# Design review: an antibody Fv against a Thoeris anti-defense 2-like protein

## The starting design and its site

The starting design was an antibody Fv set against a largely acidic surface of a Thoeris anti-defense 2-like domain-containing protein from Schitoviridae.

Target sequence: MNVEMAAEGQFEYALIKLKANLAMSRRGWNGENQFVYYVPANEYPAQTGIAQLAFPSNAVPYEGYFALKNAQGKVSVWVPSTGDLLADDWYEFDMAAYFQEQTALPSP

Starting design: VH: QVQLVQSGAEVKKPGASVKVSCKAFLYSILSRYIHWVRQAPGQGLEWVGWIDPYNGNTNYAQKFQGRVTMTRDTSISTAYMELSRLRSDDTAVYYCARAFVNTRAYDIWGQGTMVTVSS VL: DIQMTQSPSSVSASVGDRVTIACRASESVGLRLNWYQQRPGKAPQLLIRAADLLGSGVPSRFSGSGSGTDFTLTINSLQPEDFATYYCQQSSKSTATFGGGTKLEIK

The heavy chain mainly covered target loops, with salt bridges from heavy Arg98 to target Glu8 and from heavy Asp52 to target Arg27, while CDR-H1 lay along target Glu8, Gly9, Asp88 and Asp89. The light chain met the target helix carrying Ala96, Ala97, Gln100 and Glu101. Light Arg32 paired with target Glu101, and light Arg49 with nearby target Asp94.

Numbering is sequential along each chain and follows no antibody scheme. All structures and outcomes here were computed, and none was measured in an assay.

## CDR-H1 and CDR-L2

The first design combined heavy Leu30 to Ile with light Asp52 to Ser, and it was predicted to bind better. Heavy Ile30 rested on target Asp88 and Asp89 as leucine had, and light Ser52 kept the hydrogen bond to target Gln100. Shedding a negative charge near an acidic target may have helped, but the unchanged contacts singled out neither mutation. This design became the current lead.

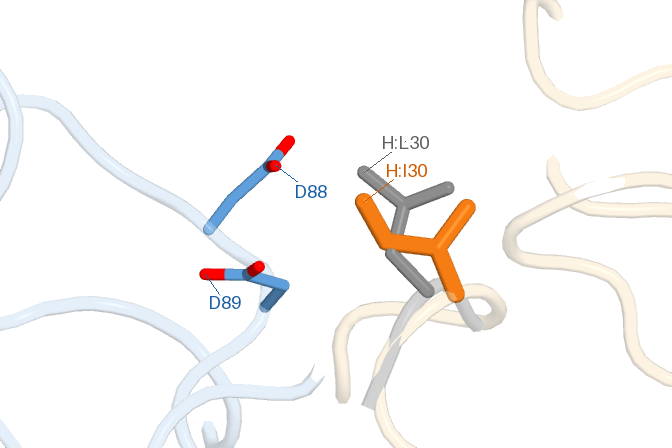
Heavy Leu30 to Ile is shown with the old side chain in gray, the new one in orange, and target Asp88 and Asp89 in blue. In every panel, a dashed line is a polar contact in that particular model; the text counts only contacts that most of the models share.

## Arginines facing target Glu8 and Asp94

Mutating heavy Arg32 to Ala left predicted affinity about the same. In the current lead this arginine formed a salt bridge with target Glu8, whereas alanine only grazed target Arg27. The bridge seemed dispensable, perhaps because heavy Arg98 also served that glutamate. The mutation was not adopted.

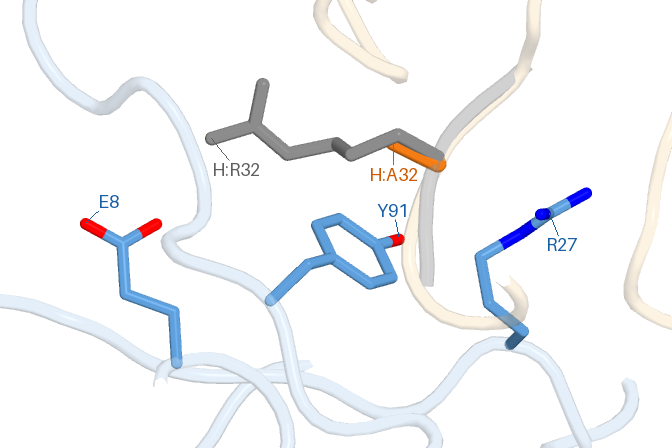
Heavy Arg32 to Ala is shown beside target Glu8, Arg27 and Tyr91.

Light Arg49 to Trp gave a far poorer predicted binder and was set aside. This framework arginine had formed a salt bridge with target Asp94. The tryptophan design could not be placed reliably, so a poor fit of the bulky ring where that bridge had been was only a possible explanation.

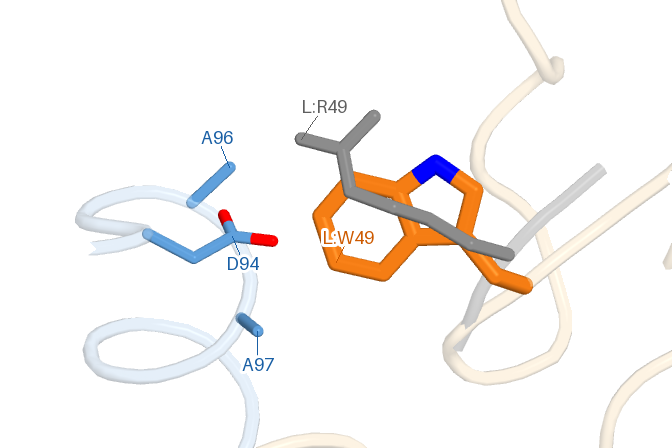
Light Arg49 to Trp appears with target Asp94, Ala96 and Ala97.

With heavy Arg98 to His, the modelled interaction got much weaker, and the current lead stood. Arginine had paired with target Glu8 from CDR-H3. Histidine, shorter and mostly neutral, probably could not replace that pairing, although the resulting structure was too uncertain to interpret.

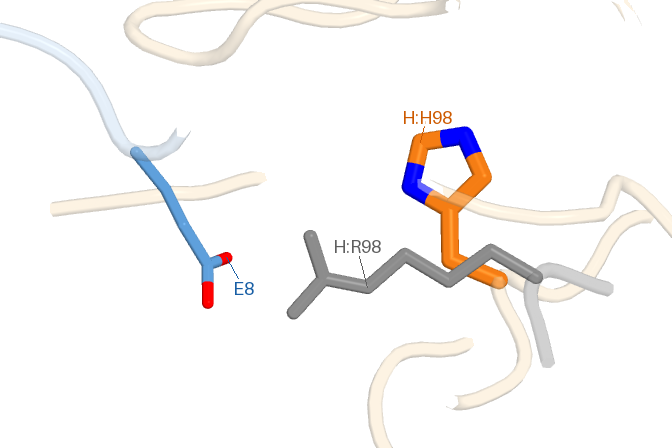
Heavy Arg98 to His is drawn with target Glu8.

## CDR-H3 and its neighboring loops

Heavy Asn102 to His raised predicted affinity. Asparagine had lain against target Phe93 and Asp94, hydrogen bonding to the backbone of the latter. Histidine instead reached Ala97 and Glu101 in the target helix and hydrogen bonded to the glutamate, suggesting that a ring able to donate a hydrogen bond suited this spot. The mutation was carried forward.

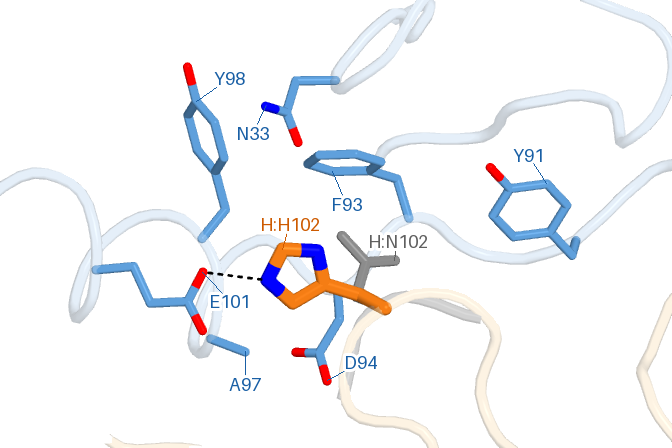
Heavy Asn102 to His is shown among target residues including Phe93, Asp94, Ala97 and Glu101.

On its own, heavy Phe100 to His was expected to hurt binding. Phenylalanine had made no consistent contact with the target. Histidine touched target Asp94, but heavy Tyr54 lost its packing against target Arg27, so the new contact may have come at the cost of fit elsewhere. The current lead was unchanged.

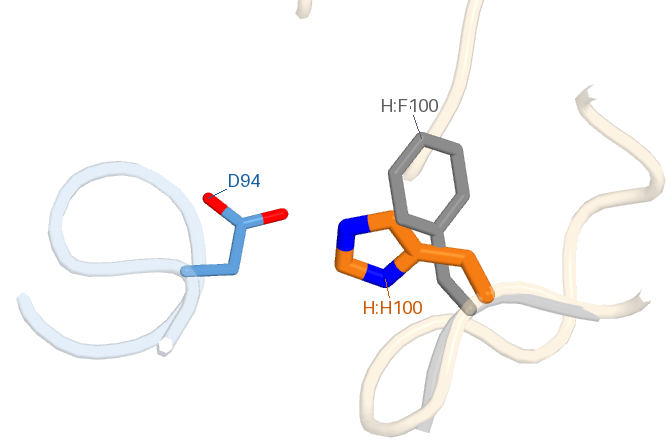
Heavy Phe100 to His appears beside target Asp94.

The next design joined heavy Arg32 to Ala, heavy Phe100 to His and light Leu31 to Thr, and the modelled interaction got stronger. Heavy position 32 made only glancing contact before and after. Heavy His100 now lay on the target strand, against Tyr91 and hydrogen bonded to the Glu92 backbone. Light Leu31 had leaned on target Gln100 and Glu101, whereas the smaller, polar threonine kept to Gln100 and added a hydrogen bond.

Elsewhere, heavy Leu26 gained a backbone hydrogen bond with target Glu8, heavy Val101 met target Arg27, and heavy Thr103 met target Asp94. Heavy Tyr33 and light Leu53 lost packing on target Arg27 and Gln100, respectively. Neither heavy mutation had helped alone, but the threonine was never tried separately, so the gain could have come from it or from the combination. All three entered the current lead.

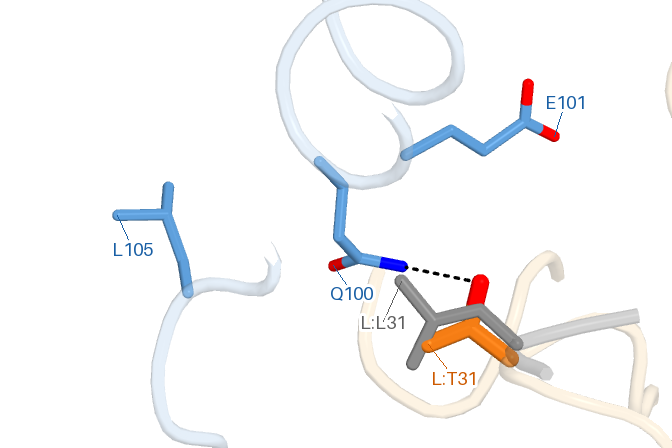
Light Leu31 to Thr is shown with target Gln100, Glu101 and Leu105.

Pairing heavy Tyr27 to His with heavy Thr103 to Met lowered predicted affinity. Heavy His27 still touched target Glu8, while methionine exchanged threonine's contact with target Asp94 for one with Ala97. Heavy His100 came off target Tyr91, and light Thr31 lost its hydrogen bond. The longer side chain may have displaced CDR-H3, though either mutation could have been responsible, and neither was kept.

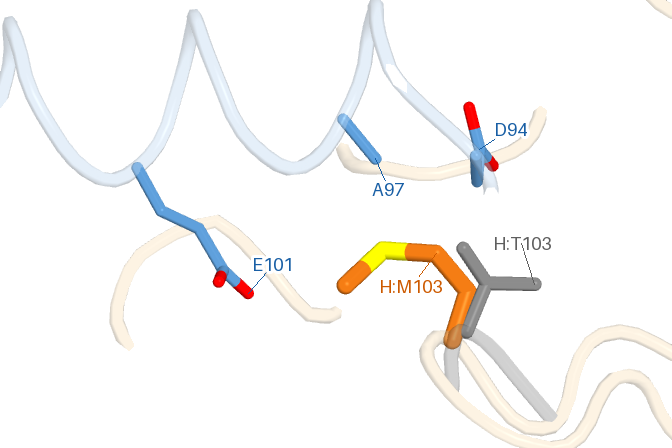
Heavy Thr103 to Met is drawn with target Asp94, Ala97 and Glu101.

A design with heavy Ala32 to Val and light Arg32 to Lys was predicted to bind worse and was dropped. Valine merely brushed target Arg27 and Tyr91, and lysine preserved the salt bridge to target Glu101. Although some packing returned elsewhere, heavy Leu26 lost its backbone bond to target Glu8 and light Thr31 left target Gln100. Conserving the charge was apparently not enough to conserve the surrounding fit in this pair.

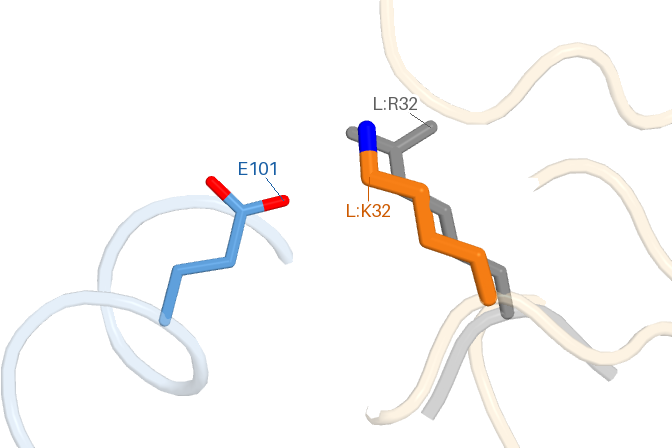
Light Arg32 to Lys appears with target Glu101.

## Around target Asp94

Light Leu53 to Asp made the modelled interaction far weaker, so leucine stayed. It had covered target Ala96 and Ala97, a small nonpolar patch on the helix. Aspartate gave up that packing and put a negative charge near target Asp94, probably causing repulsion. Heavy His100 and His102 also shifted their contacts, and light Ala50 lost a backbone hydrogen bond to target Gln100.

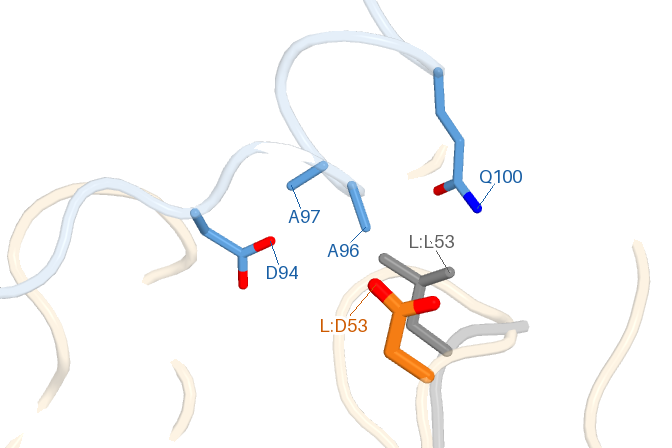
Light Leu53 to Asp is shown with target Asp94, Ala96, Ala97 and Gln100.

Heavy Val101 to Pro together with light Arg49 to Tyr made no clear difference to predicted binding. Proline kept valine's contacts with target Arg27 and Tyr91. Tyrosine replaced the salt bridge to target Asp94 with a hydrogen bond and packing, while other contacts showed both gains and losses. In this pairing, at least, a neutral hydrogen bond donor seemed able to stand in for arginine. The current lead was retained.

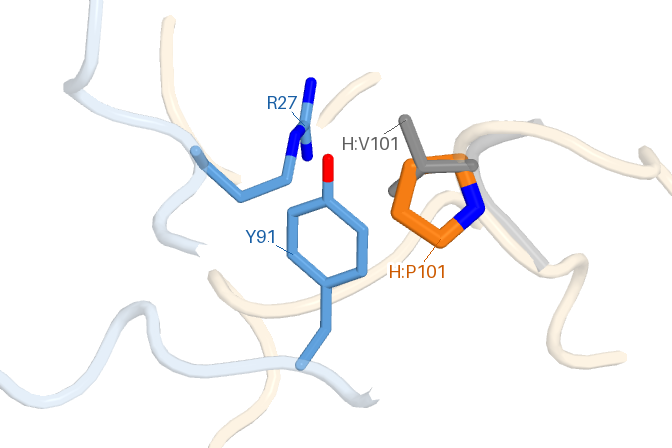
Heavy Val101 to Pro is drawn beside target Arg27 and Tyr91.

## The target's Glu8 loop and Gln100 helix

Predicted affinity fell sharply with heavy Ser31 to Glu and heavy His102 to Leu. Serine had sat against target Asp89, whereas glutamate brought its charge close to target Glu8, despite hydrogen bonding to the Gly9 backbone. Leucine lay against target Phe93, Asp94 and Tyr98 and could not supply histidine's hydrogen bond to Glu101. Heavy Val2, Leu26 and Ser28 also lost contacts. Repulsion and the missing polar bond were both plausible causes, and the pair was rejected.

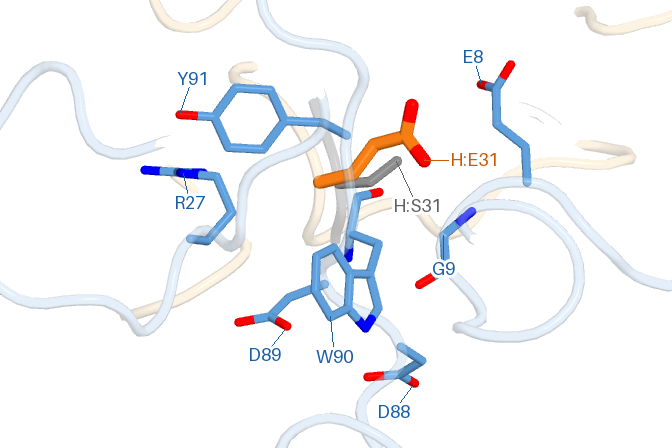
Heavy Ser31 to Glu appears among target residues including Glu8, Gly9, Asp88 and Asp89.

Combining heavy Ser28 to Asn with light Ser52 to Thr produced a poorer predicted binder, which was not taken forward. Asparagine retained the backbone bond with target Glu8 but lost serine's packing on target Gly9 and Asp88 and its hydrogen bond to the Asp88 backbone. Threonine still bonded to target Gln100. This pointed toward a poor fit for the larger heavy side chain, without isolating it.

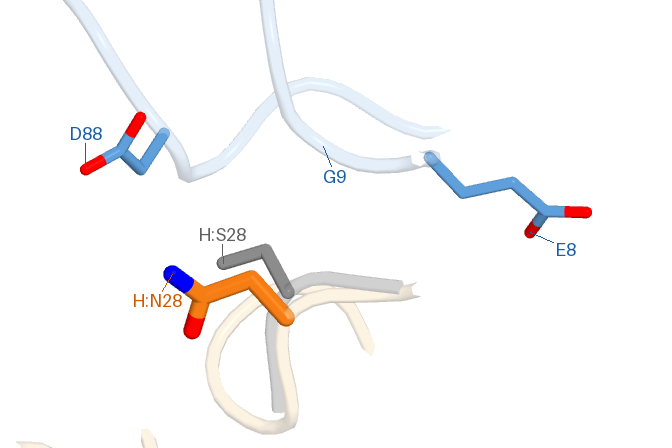
Heavy Ser28 to Asn is shown with target Glu8, Gly9 and Asp88.

With light Ser52 to Lys, the design was predicted to bind about as well as the current lead, which stayed in place. Lysine rested against target Gln100 without serine's hydrogen bond, and light Thr31 lost its bond to the same residue. Those bonds may have contributed little, or the new packing and positive charge may have compensated.

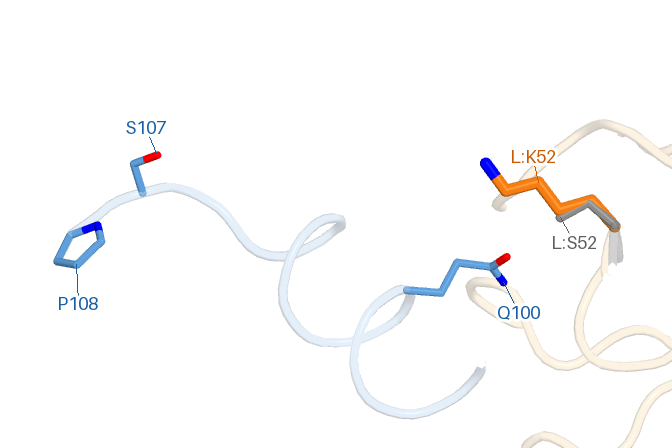
Light Ser52 to Lys is drawn with target Gln100, Ser107 and Pro108.

Heavy Tyr27 to Arg, light Thr31 to Glu and light Ser52 to Thr were together expected to hurt binding badly. Arginine added a salt bridge to the existing contact with target Glu8, and both light positions kept their hydrogen bonds to target Gln100, so the contacts did not explain the loss. A new negative charge near target Glu101 was one possible cause. None of these mutations was kept.

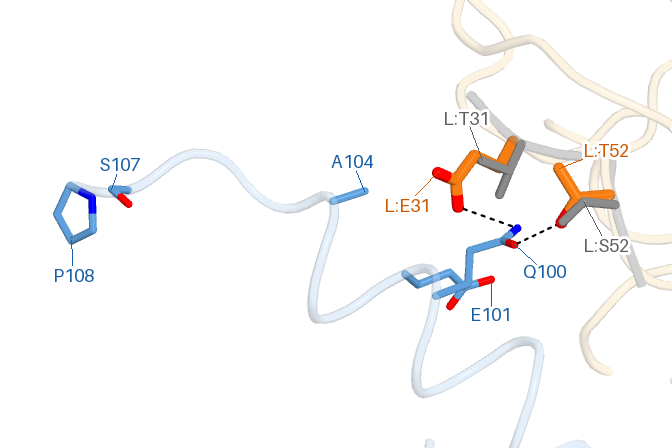
Light Thr31 to Glu and light Ser52 to Thr appear with target Gln100, Glu101, Ala104, Ser107 and Pro108.

## The whole interface

The best design in the series carried heavy Leu30 to Ile, Arg32 to Ala, Phe100 to His and Asn102 to His, with light Leu31 to Thr and Asp52 to Ser. It was predicted to bind far better than the starting design, and its interface was modelled with moderate confidence.

Final design: VH: QVQLVQSGAEVKKPGASVKVSCKAFLYSIISAYIHWVRQAPGQGLEWVGWIDPYNGNTNYAQKFQGRVTMTRDTSISTAYMELSRLRSDDTAVYYCARAHVHTRAYDIWGQGTMVTVSS VL: DIQMTQSPSSVSASVGDRVTIACRASESVGTRLNWYQQRPGKAPQLLIRAASLLGSGVPSRFSGSGSGTDFTLTINSLQPEDFATYYCQQSSKSTATFGGGTKLEIK

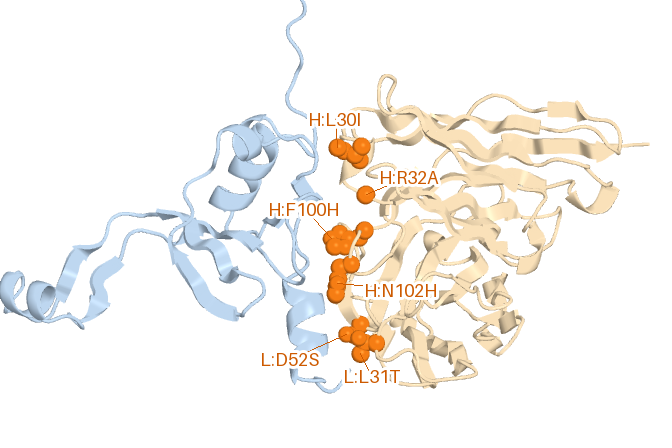
The final complex is shown with the target in pale blue, the binder in pale orange, and side chains that differ from the start as orange spheres.

The clearest preferences came from single mutations. The predictions favored arginine at heavy 98 for target Glu8, a hydrogen-bonding histidine at heavy 102 for target Glu101, and nonpolar leucine at light 53 over target Ala96 and Ala97. Opposite target Asp94, they favored arginine at light 49 and tolerated tyrosine there alongside heavy Pro101.

Less certainly, combined mutations favored small serines at heavy 28 and 31, tyrosine at heavy 27, threonine at heavy 103 and arginine at light 32. Heavy His100 was favored only in company with heavy Ala32 and light Thr31, while light 52 accepted serine or lysine.

The predictions argued against tryptophan at light 49 and against new acidic side chains facing the target's acidic surface, most clearly at light 53 and possibly at heavy 31 and light 31. The best design kept its one acidic contact residue, heavy Asp52, where target Arg27 offered an opposite charge.